The target is 50S ribosomal protein L13 from the DPANN group, possibly a single domain of it: MIMVIAINGEGLVLGRLASFTAKKISQENVEIIIYNAKKIVVSGQKKDILRRYQQRRKKGDPIRGPFFPRTSVGIVRRAVRGMLGHTSPKGKARFKLLKVYEREDYGDAKDIIKVEVKTAKALEKSKYMTIGKLSQELGY

The starting design is a 70-residue minibinder: GLSEAEIERRLRRQARVLKGPNSERQTEAIRERLRAAYEAGEDSEEAVNRILREGLAEALQEEFEEMQNQ

Predicted complex (target, then binder):
Amino acid sequence: MIMVIAINGEGLVLGRLASFTAKKISQENVEIIIYNAKKIVVSGQKKDILRRYQQRRKKGDPIRGPFFPRTSVGIVRRAVRGMLGHTSPKGKARFKLLKVYEREDYGDAKDIIKVEVKTAKALEKSKYMTIGKLSQELGY
Amino acid sequence: GLSEAEIERRLRRQARVLKGPNSERQTEAIRERLRAAYEAGEDSEEAVNRILREGLAEALQEEFEEMQNQ
Repeated sequence: MIMVIAINGEGLVLGRLASFTAKKISQENVEIIIYNAKKIVVSGQKKDILRRYQQRRKKGDPIRGPFFPRTSVGIVRRAVRGMLGHTSPKGKARFKLLKVYEREDYGDAKDIIKVEVKTAKALEKSKYMTIGKLSQELGY
Repeated sequence: GLSEAEIERRLRRQARVLKGPNSERQTEAIRERLRAAYEAGEDSEEAVNRILREGLAEALQEEFEEMQNQ
């Protein structure tokens, strides 16, 4: 029996959420569901955030890849993937333990540990943009 | 119902997910809730699993909030 943790992504900073998620999956072989992917945030000024993500898209071959994702779900999945060492068989197996949804969704999982984190005080005072807005600005 | 030993075994297994500096305190808090329920006769699989899920959710929320607010 594998533990299933579902995290409401709303208001959570992408980098910290991805690091937390990757650590839990790597250390304890748990399934993690992240939902409300559009409402996850990236800290920093919008201009700097967009510049960084647009540069990531230019590094790949437009036809053959590697493709940087444009969707909210894809952006979140890529952030976690980068921390799991996905090129190895173990890393690929770990990546399968991650599920990401745009809306509240638990798939077929039962007996879920539901994590609801309030918006951080520091985040409320900082500049940020949502993953949903970032996805939209990347053209999708 | 579940025995006291089985309840403790489940707590120890599931609490491994708690990695922060407060993990021992958090685990003990859940143990105290489980002990109180057991003494009140609430030792069903459903009751124990509910207490574990709720306690772990609270602990994981605290761990993340501390990380995000630093």

The site on the target is a nonpolar surface formed by strand residues I5, I113 and V115, helix residues L17 and F20, and loop residues M3, L12 and V117, with charged R16, K24, E28 and D111 around it. The binder's third helix lays L56, L60 and F64 on this surface, while its first helix and the following loop reach target M3, K24, Q27 and E28. All structures and effects described here are computed, not measured.

Trial 1 sets binder edits R16F and E63D against the starting design, and the predicted advantage goes to the start by a wide margin. Binder R16, in the first helix, only grazes target E28, whereas binder E63 lies against target F20 and forms a salt bridge with target K24. A shorter aspartate may not reach that lysine, but the variant cannot be placed reliably on the target, and either edit could be responsible.

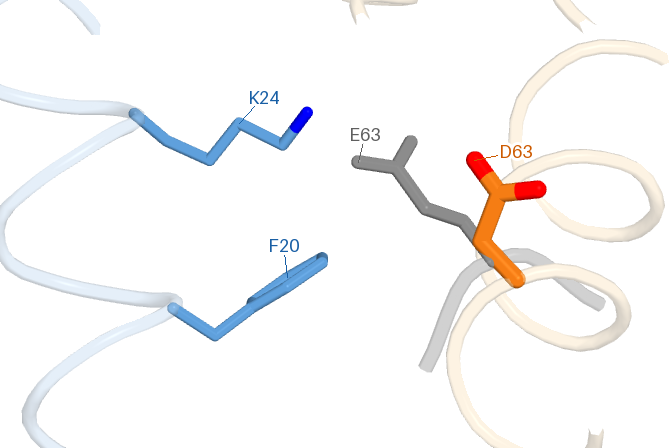
E63D overlaid on the earlier pose, with the old side chain gray, the new one orange, and target F20 and K24 blue. Throughout, dashed lines are the polar contacts of just the one model drawn; the text counts only contacts that most of the models share.

In trial 2, with Q61L and F64Y present, predicted binding is greatly diminished. Binder Q61 hydrogen-bonds to the backbone of target E116, and binder F64 sits among target L12, R16, L17, F20 and V117. Leucine cannot make that hydrogen bond, and tyrosine brings a hydroxyl into mostly nonpolar surroundings. Either could explain why no dependable pose emerges.

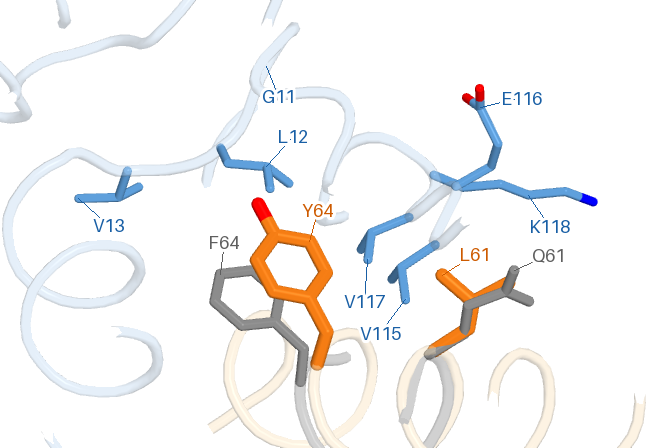
F64Y and Q61L overlaid on the earlier pose, near target L12, V115, E116 and V117.

Trial 3 compares Q68D with the running best: the variant is predicted to bind much more weakly. Late in the third helix, Q68 rests against target V13 and R16 and hydrogen-bonds to the V13 backbone. The variant's placement is uncertain, but aspartate is shorter and cannot donate a hydrogen bond from its side chain, so it probably loses this hold.

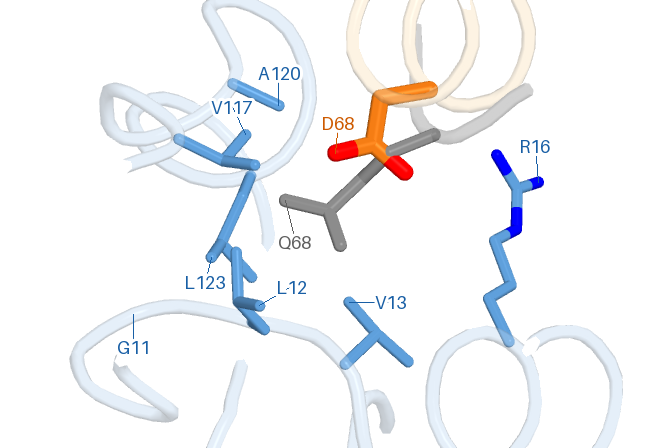
Q68D overlaid on the earlier pose, near target L12, V13 and R16.

The S23A and E32A substitutions of trial 4 enhance predicted affinity for the target. Both lie in the second helix, and neither position makes a lasting target contact before or after. Alanine may stabilize the helix, though the contacts do not explain the gain. Both edits join the running best.

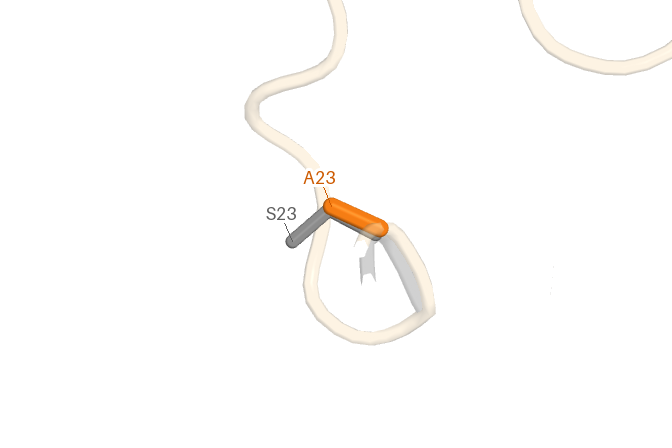
S23A, with no target residue close enough to draw.

In trial 5, L18R, L56Y and E63Q together severely compromise modelled binding. Binder loop residue L18 brushes target K24, binder L56 leans on target I113, and binder E63 pairs with that same lysine. The edits put a positive charge near the lysine, neutralize its partner and enlarge a packing residue. No trustworthy pose results, and the three effects cannot be separated here.

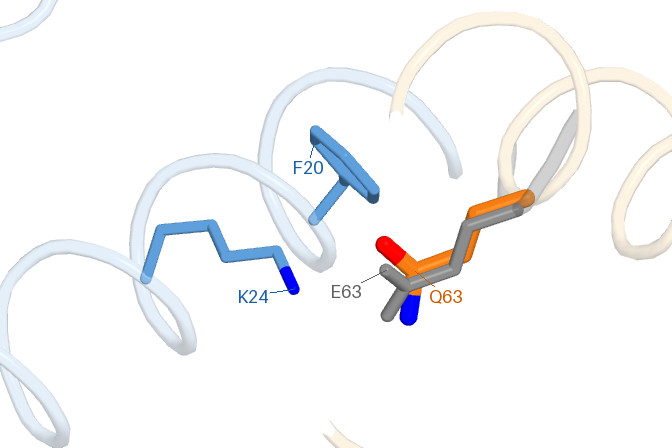
E63Q overlaid on the earlier pose, beside target F20 and K24.

Trial 6 sets L18I, K19G and A57I against the running best, which keeps the predicted advantage. I18 skims target K24 as leucine does, and I57 gains packing against target I113. Glycine at loop position 19, however, gives up contact with target Q27 and the salt bridge to target E28, while binder R53 leaves target D111 and I113. These losses seem to outweigh the new packing.

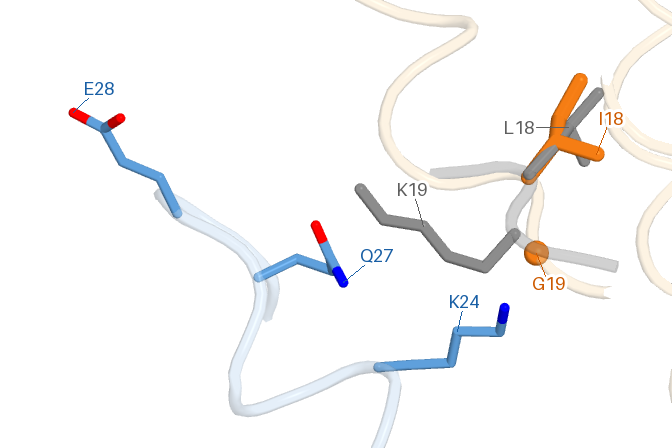
K19G and L18I beside target K24, Q27 and E28.

With L18F, K19H and E65D in trial 7, computed binding appears sharply diminished. F18 has no stable target partner, and H19 hydrogen-bonds to target Q27 but lacks the salt bridge to target E28. Binder E65 contacts target V117 and bonds to the backbone of target K118, both of which the shorter D65 scarcely reaches. Binder R53 also parts from target I113, and binder F64 from target R16, suggesting widespread loosening.

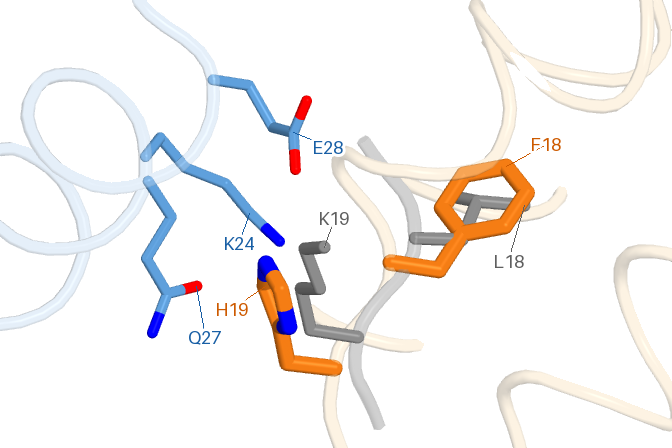
K19H and L18F beside target K24, Q27 and E28.

Trial 8 compares F64Q with the running best, and the variant is expected to bind far more weakly. A polar amide replaces the ring nestled among target L12, L17, F20 and V117, and the binder no longer docks convincingly. This pocket probably needs a nonpolar occupant.

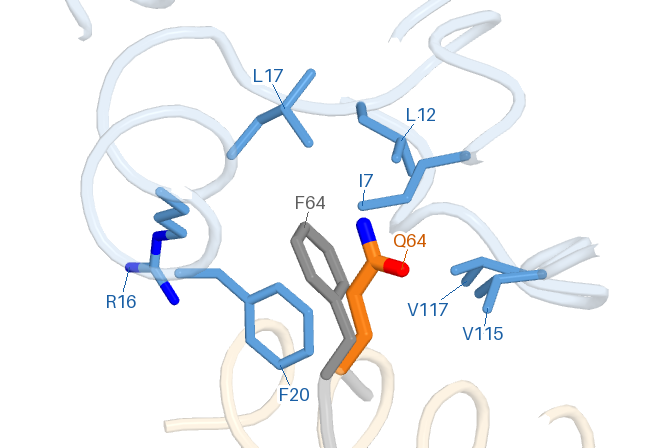
F64Q overlaid on the earlier pose, among target L12, L17, F20 and V117.

The L18F substitution alone, in trial 9, greatly reduces predicted affinity. Leucine's light touch on target K24 disappears, and binder R53 again loses target I113. This edit could therefore account for much of trial 7. So faint a contact hardly explains so large an effect; the ring may instead disturb the binder's loop.

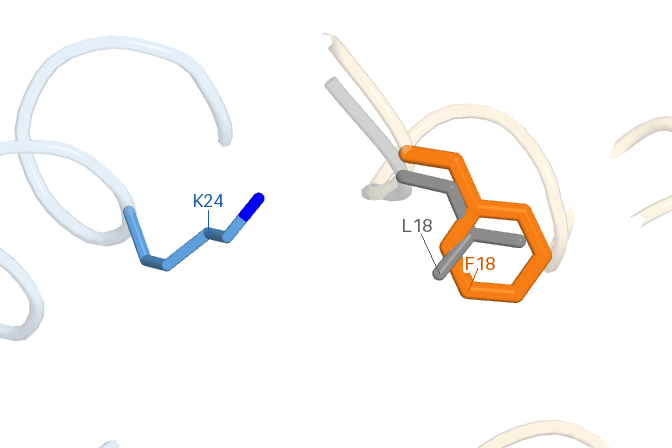
L18F beside target K24.

In trial 10, E65K appears about neutral for predicted binding and is not kept. Lysine still lies against target V117 but drops the hydrogen bond to the target K118 backbone. Binder R53 trades its salt bridge with target D111 for contacts with target K110. The charge at position 65 seems to matter little.

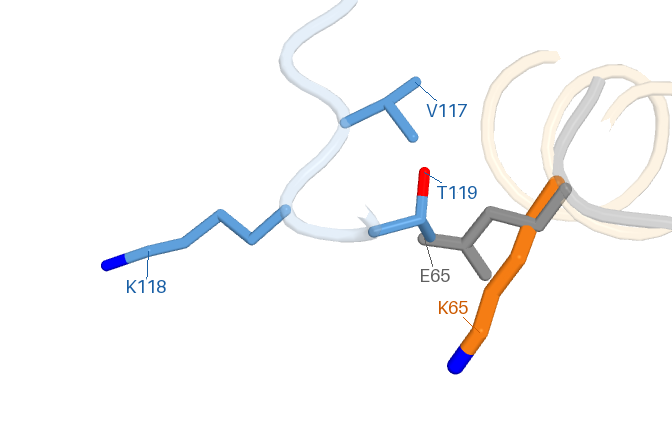
E65K beside target V117, K118 and T119.

Trial 11 pits V17F against the running best, and the prediction strongly favors the running best. In the first helix, V17 touches target M3 and bonds through its backbone to target K24. Phenylalanine keeps that bond and reaches target I5, E28, V30 and I113 instead of M3, while binder R53 moves from target D111 and I113 to M3. The ring plausibly wins its contacts by displacing an arrangement that fits better.

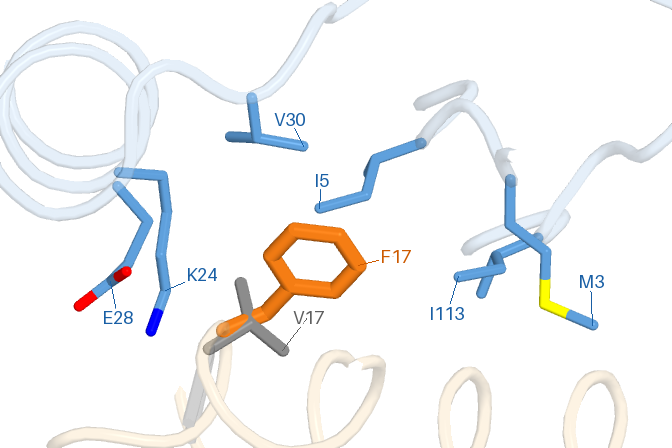
V17F among target M3, I5, K24, E28, V30 and I113.

In the presence of L56Y alone, in trial 12, modelled binding falls steeply. Leucine sits against target I113, whereas the tyrosine variant finds no reliable placement, perhaps because the ring is too bulky to lie against the strand. This edit could by itself produce a loss like that of trial 5.

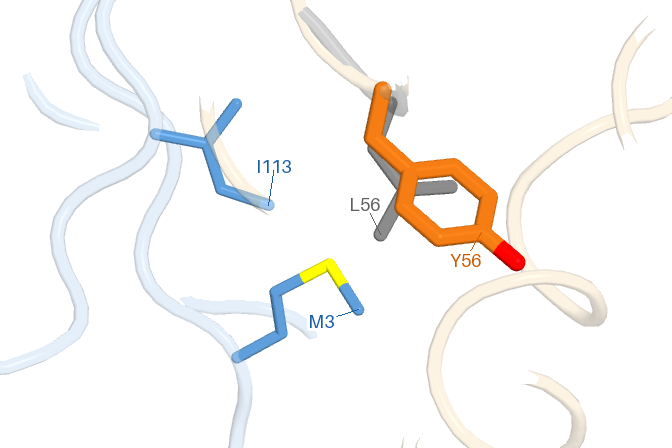
L56Y beside target M3 and I113.

Trial 13 compares F64L with the running best: the variant is predicted to bind more tightly, and the edit is carried forward. Leucine retains target L12, F20 and V117 but lets go of target R16 and L17. Binder M67 also loses target R16, and binder R53 exchanges its salt bridge for packing on target I112. The contacts offer no obvious gain, but a smaller nonpolar side chain may fit the pocket with less strain.

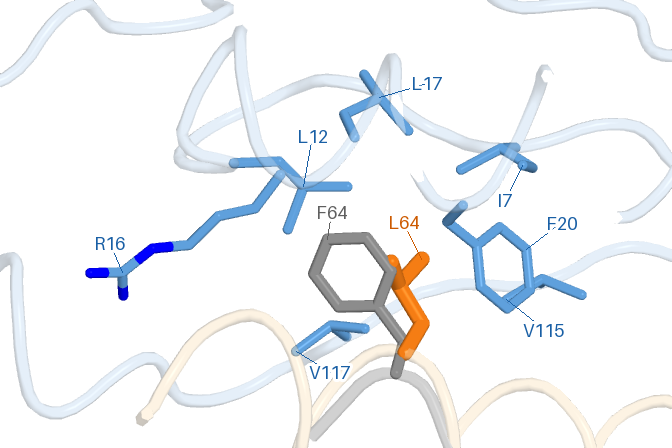
F64L among target L12, R16, L17, F20 and V117.

The E24R, Q26E and D43H substitutions of trial 14 are roughly neutral for predicted affinity and are not kept. These positions, in the second helix and the loop after it, hold no lasting target contact in either form, which may be why their charges can change. Binder E65 picks up target T119 without evident benefit.

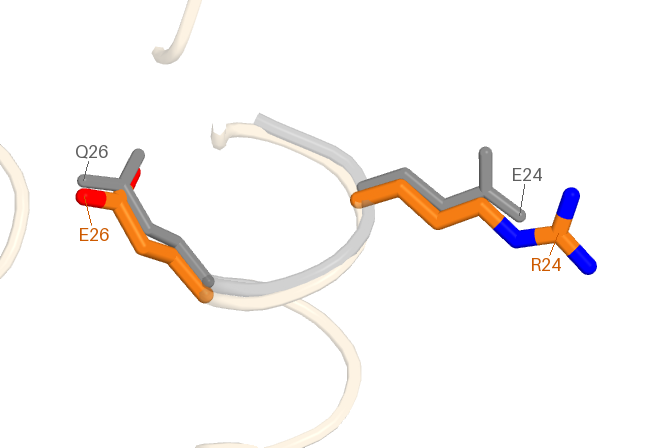
E24R and Q26E, with no target residue close enough to draw.

In trial 15, Q14V and L60I appear to compromise computed binding. V14 keeps the contact with target M3, and I60 adds target F20 to leucine's partners, target I5 and V115. Meanwhile binder K19 loses target Q27, and binder R53 loses target I112 and I113. Both new side chains branch close to the backbone, which may shift how their helices sit, though neither is tested alone.

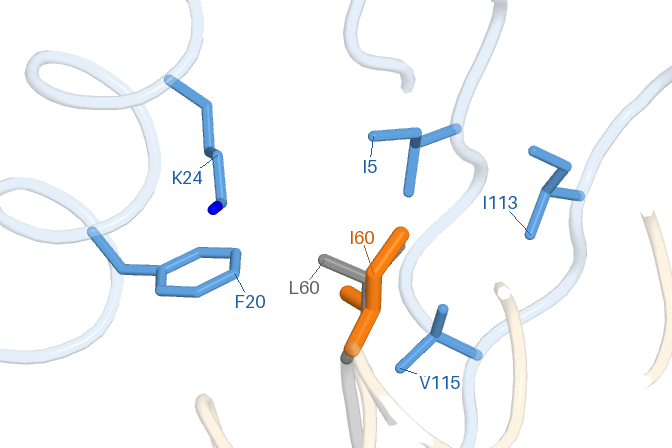
L60I among target I5, F20 and V115.

Trial 16 sets L64W against the running best, which holds a large predicted advantage. Leucine fits between target L12, F20 and V117, while tryptophan leaves the binder without a credible pose. The pocket probably cannot accommodate a double ring.

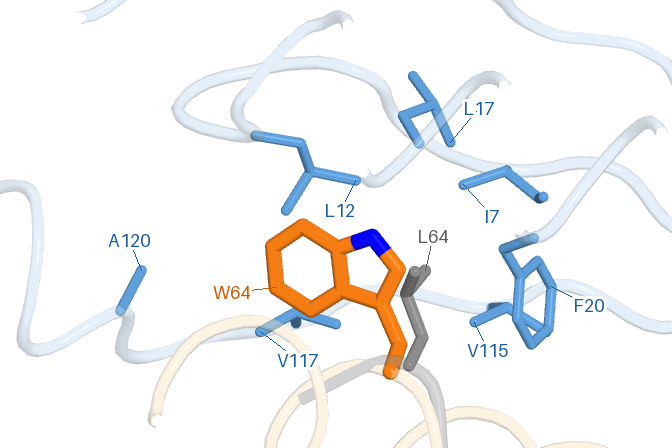
L64W overlaid on the earlier pose, among target L12, L17, F20 and V117.

With E39R, D43H and Q61G in trial 17, predicted binding is enhanced, and all three enter the running best. Positions 39 and 43 make no sustained target contact. Glycine gives up Q61's packing on target V115 and E116 and its hydrogen bond, yet binder L64 now reaches target L17 and binder R53 regains its salt bridge with target D111. Removing the side chain may let the third helix settle, but no single edit can take the credit.

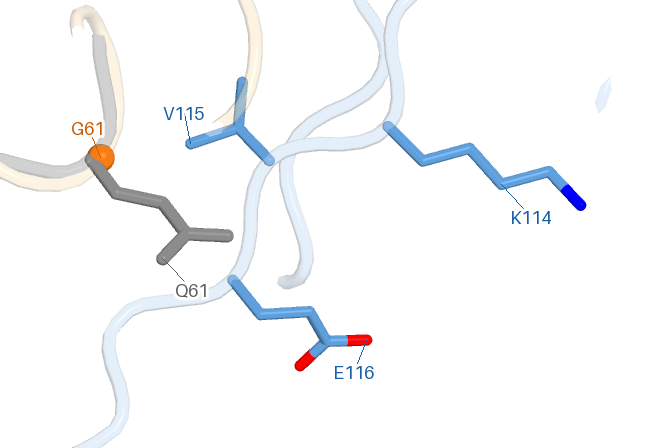
Q61G beside target K114, V115 and E116.

Trial 18 compares E65W with the running best: they are predicted to bind about equally, so glutamate stays. Tryptophan keeps target V117 but loses the packing and hydrogen bond with target T119. As with lysine, a very different side chain is tolerated, suggesting an open edge of the site.

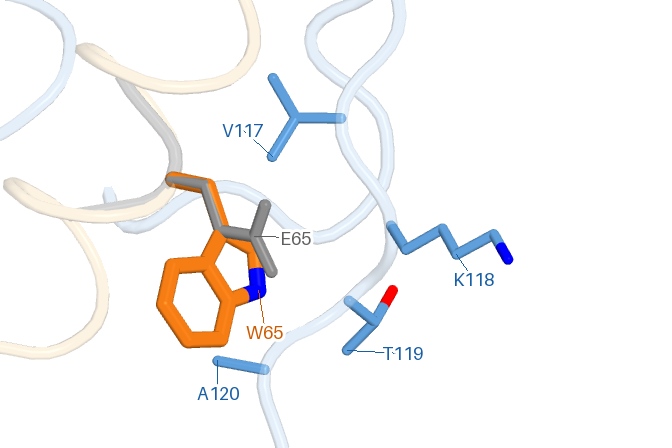
E65W beside target V117, K118, T119 and A120.

The V17I, L56A and E63D substitutions of trial 19 reduce predicted affinity. I17 keeps valine's contacts and A56 still meets target I113, but D63 loses the salt bridge to target K24 and only brushes target F20. Binder Q14 and K19 also lose their packing. The shortened acid is a plausible cause, although the other edits may contribute.

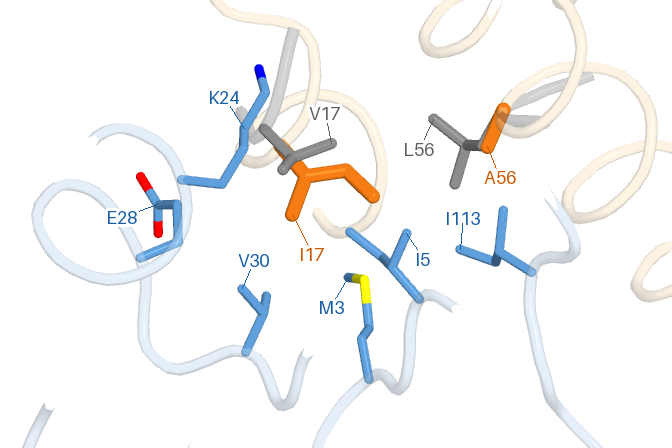
V17I and L56A near target M3, K24, E28 and I113.

The overall best is the design from trial 17, which carries S23A, E32A, E39R, D43H, Q61G and F64L. Its interface is confidently modelled, and it is predicted to bind far better than the start.

Its sequence is: GLSEAEIERRLRRQARVLKGPNAERQTEAIRARLRAAYRAGEHSEEAVNRILREGLAEALGEELEEMQNQ

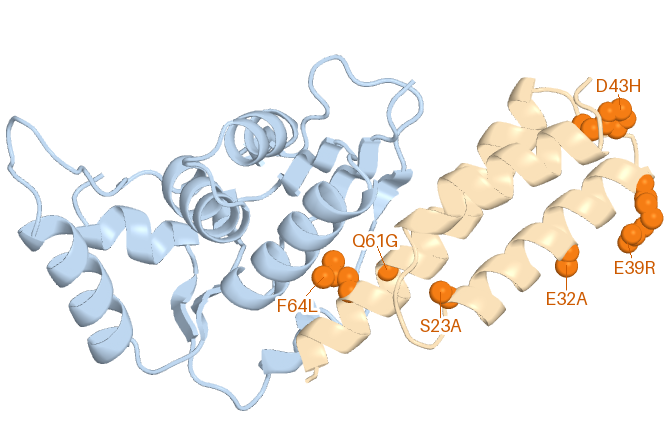
The final complex, with the target pale blue, the binder pale orange, and side chains that differ from the start as orange spheres.

The predictions favor a binder whose third helix presents medium-sized aliphatic side chains: L56 against target I113, L60 against target I5 and V115, and L64 among target L12, L17, F20 and V117. At position 64, leucine does better than phenylalanine, and glutamine and tryptophan do far worse. Around this core, the favored design keeps long polar side chains, with E63 pairing with target K24, K19 with target E28, and Q68 bonding to the target V13 backbone. The evidence for E63 and K19 comes only from combined edits. Binder R53 loses its packing on target I113 in several poorer variants, whereas its salt bridge to target D111 seems dispensable.

The predictions disfavor phenylalanine at binder positions 17 and 18, tyrosine at 56 and aspartate at 68. They leave more freedom at position 61, where glycine is accepted, at the edited positions away from the target, and at position 65, where glutamate, lysine and tryptophan all reach target V117 and fare alike. On this surface, they reward side chains that fit over larger ones that simply touch more.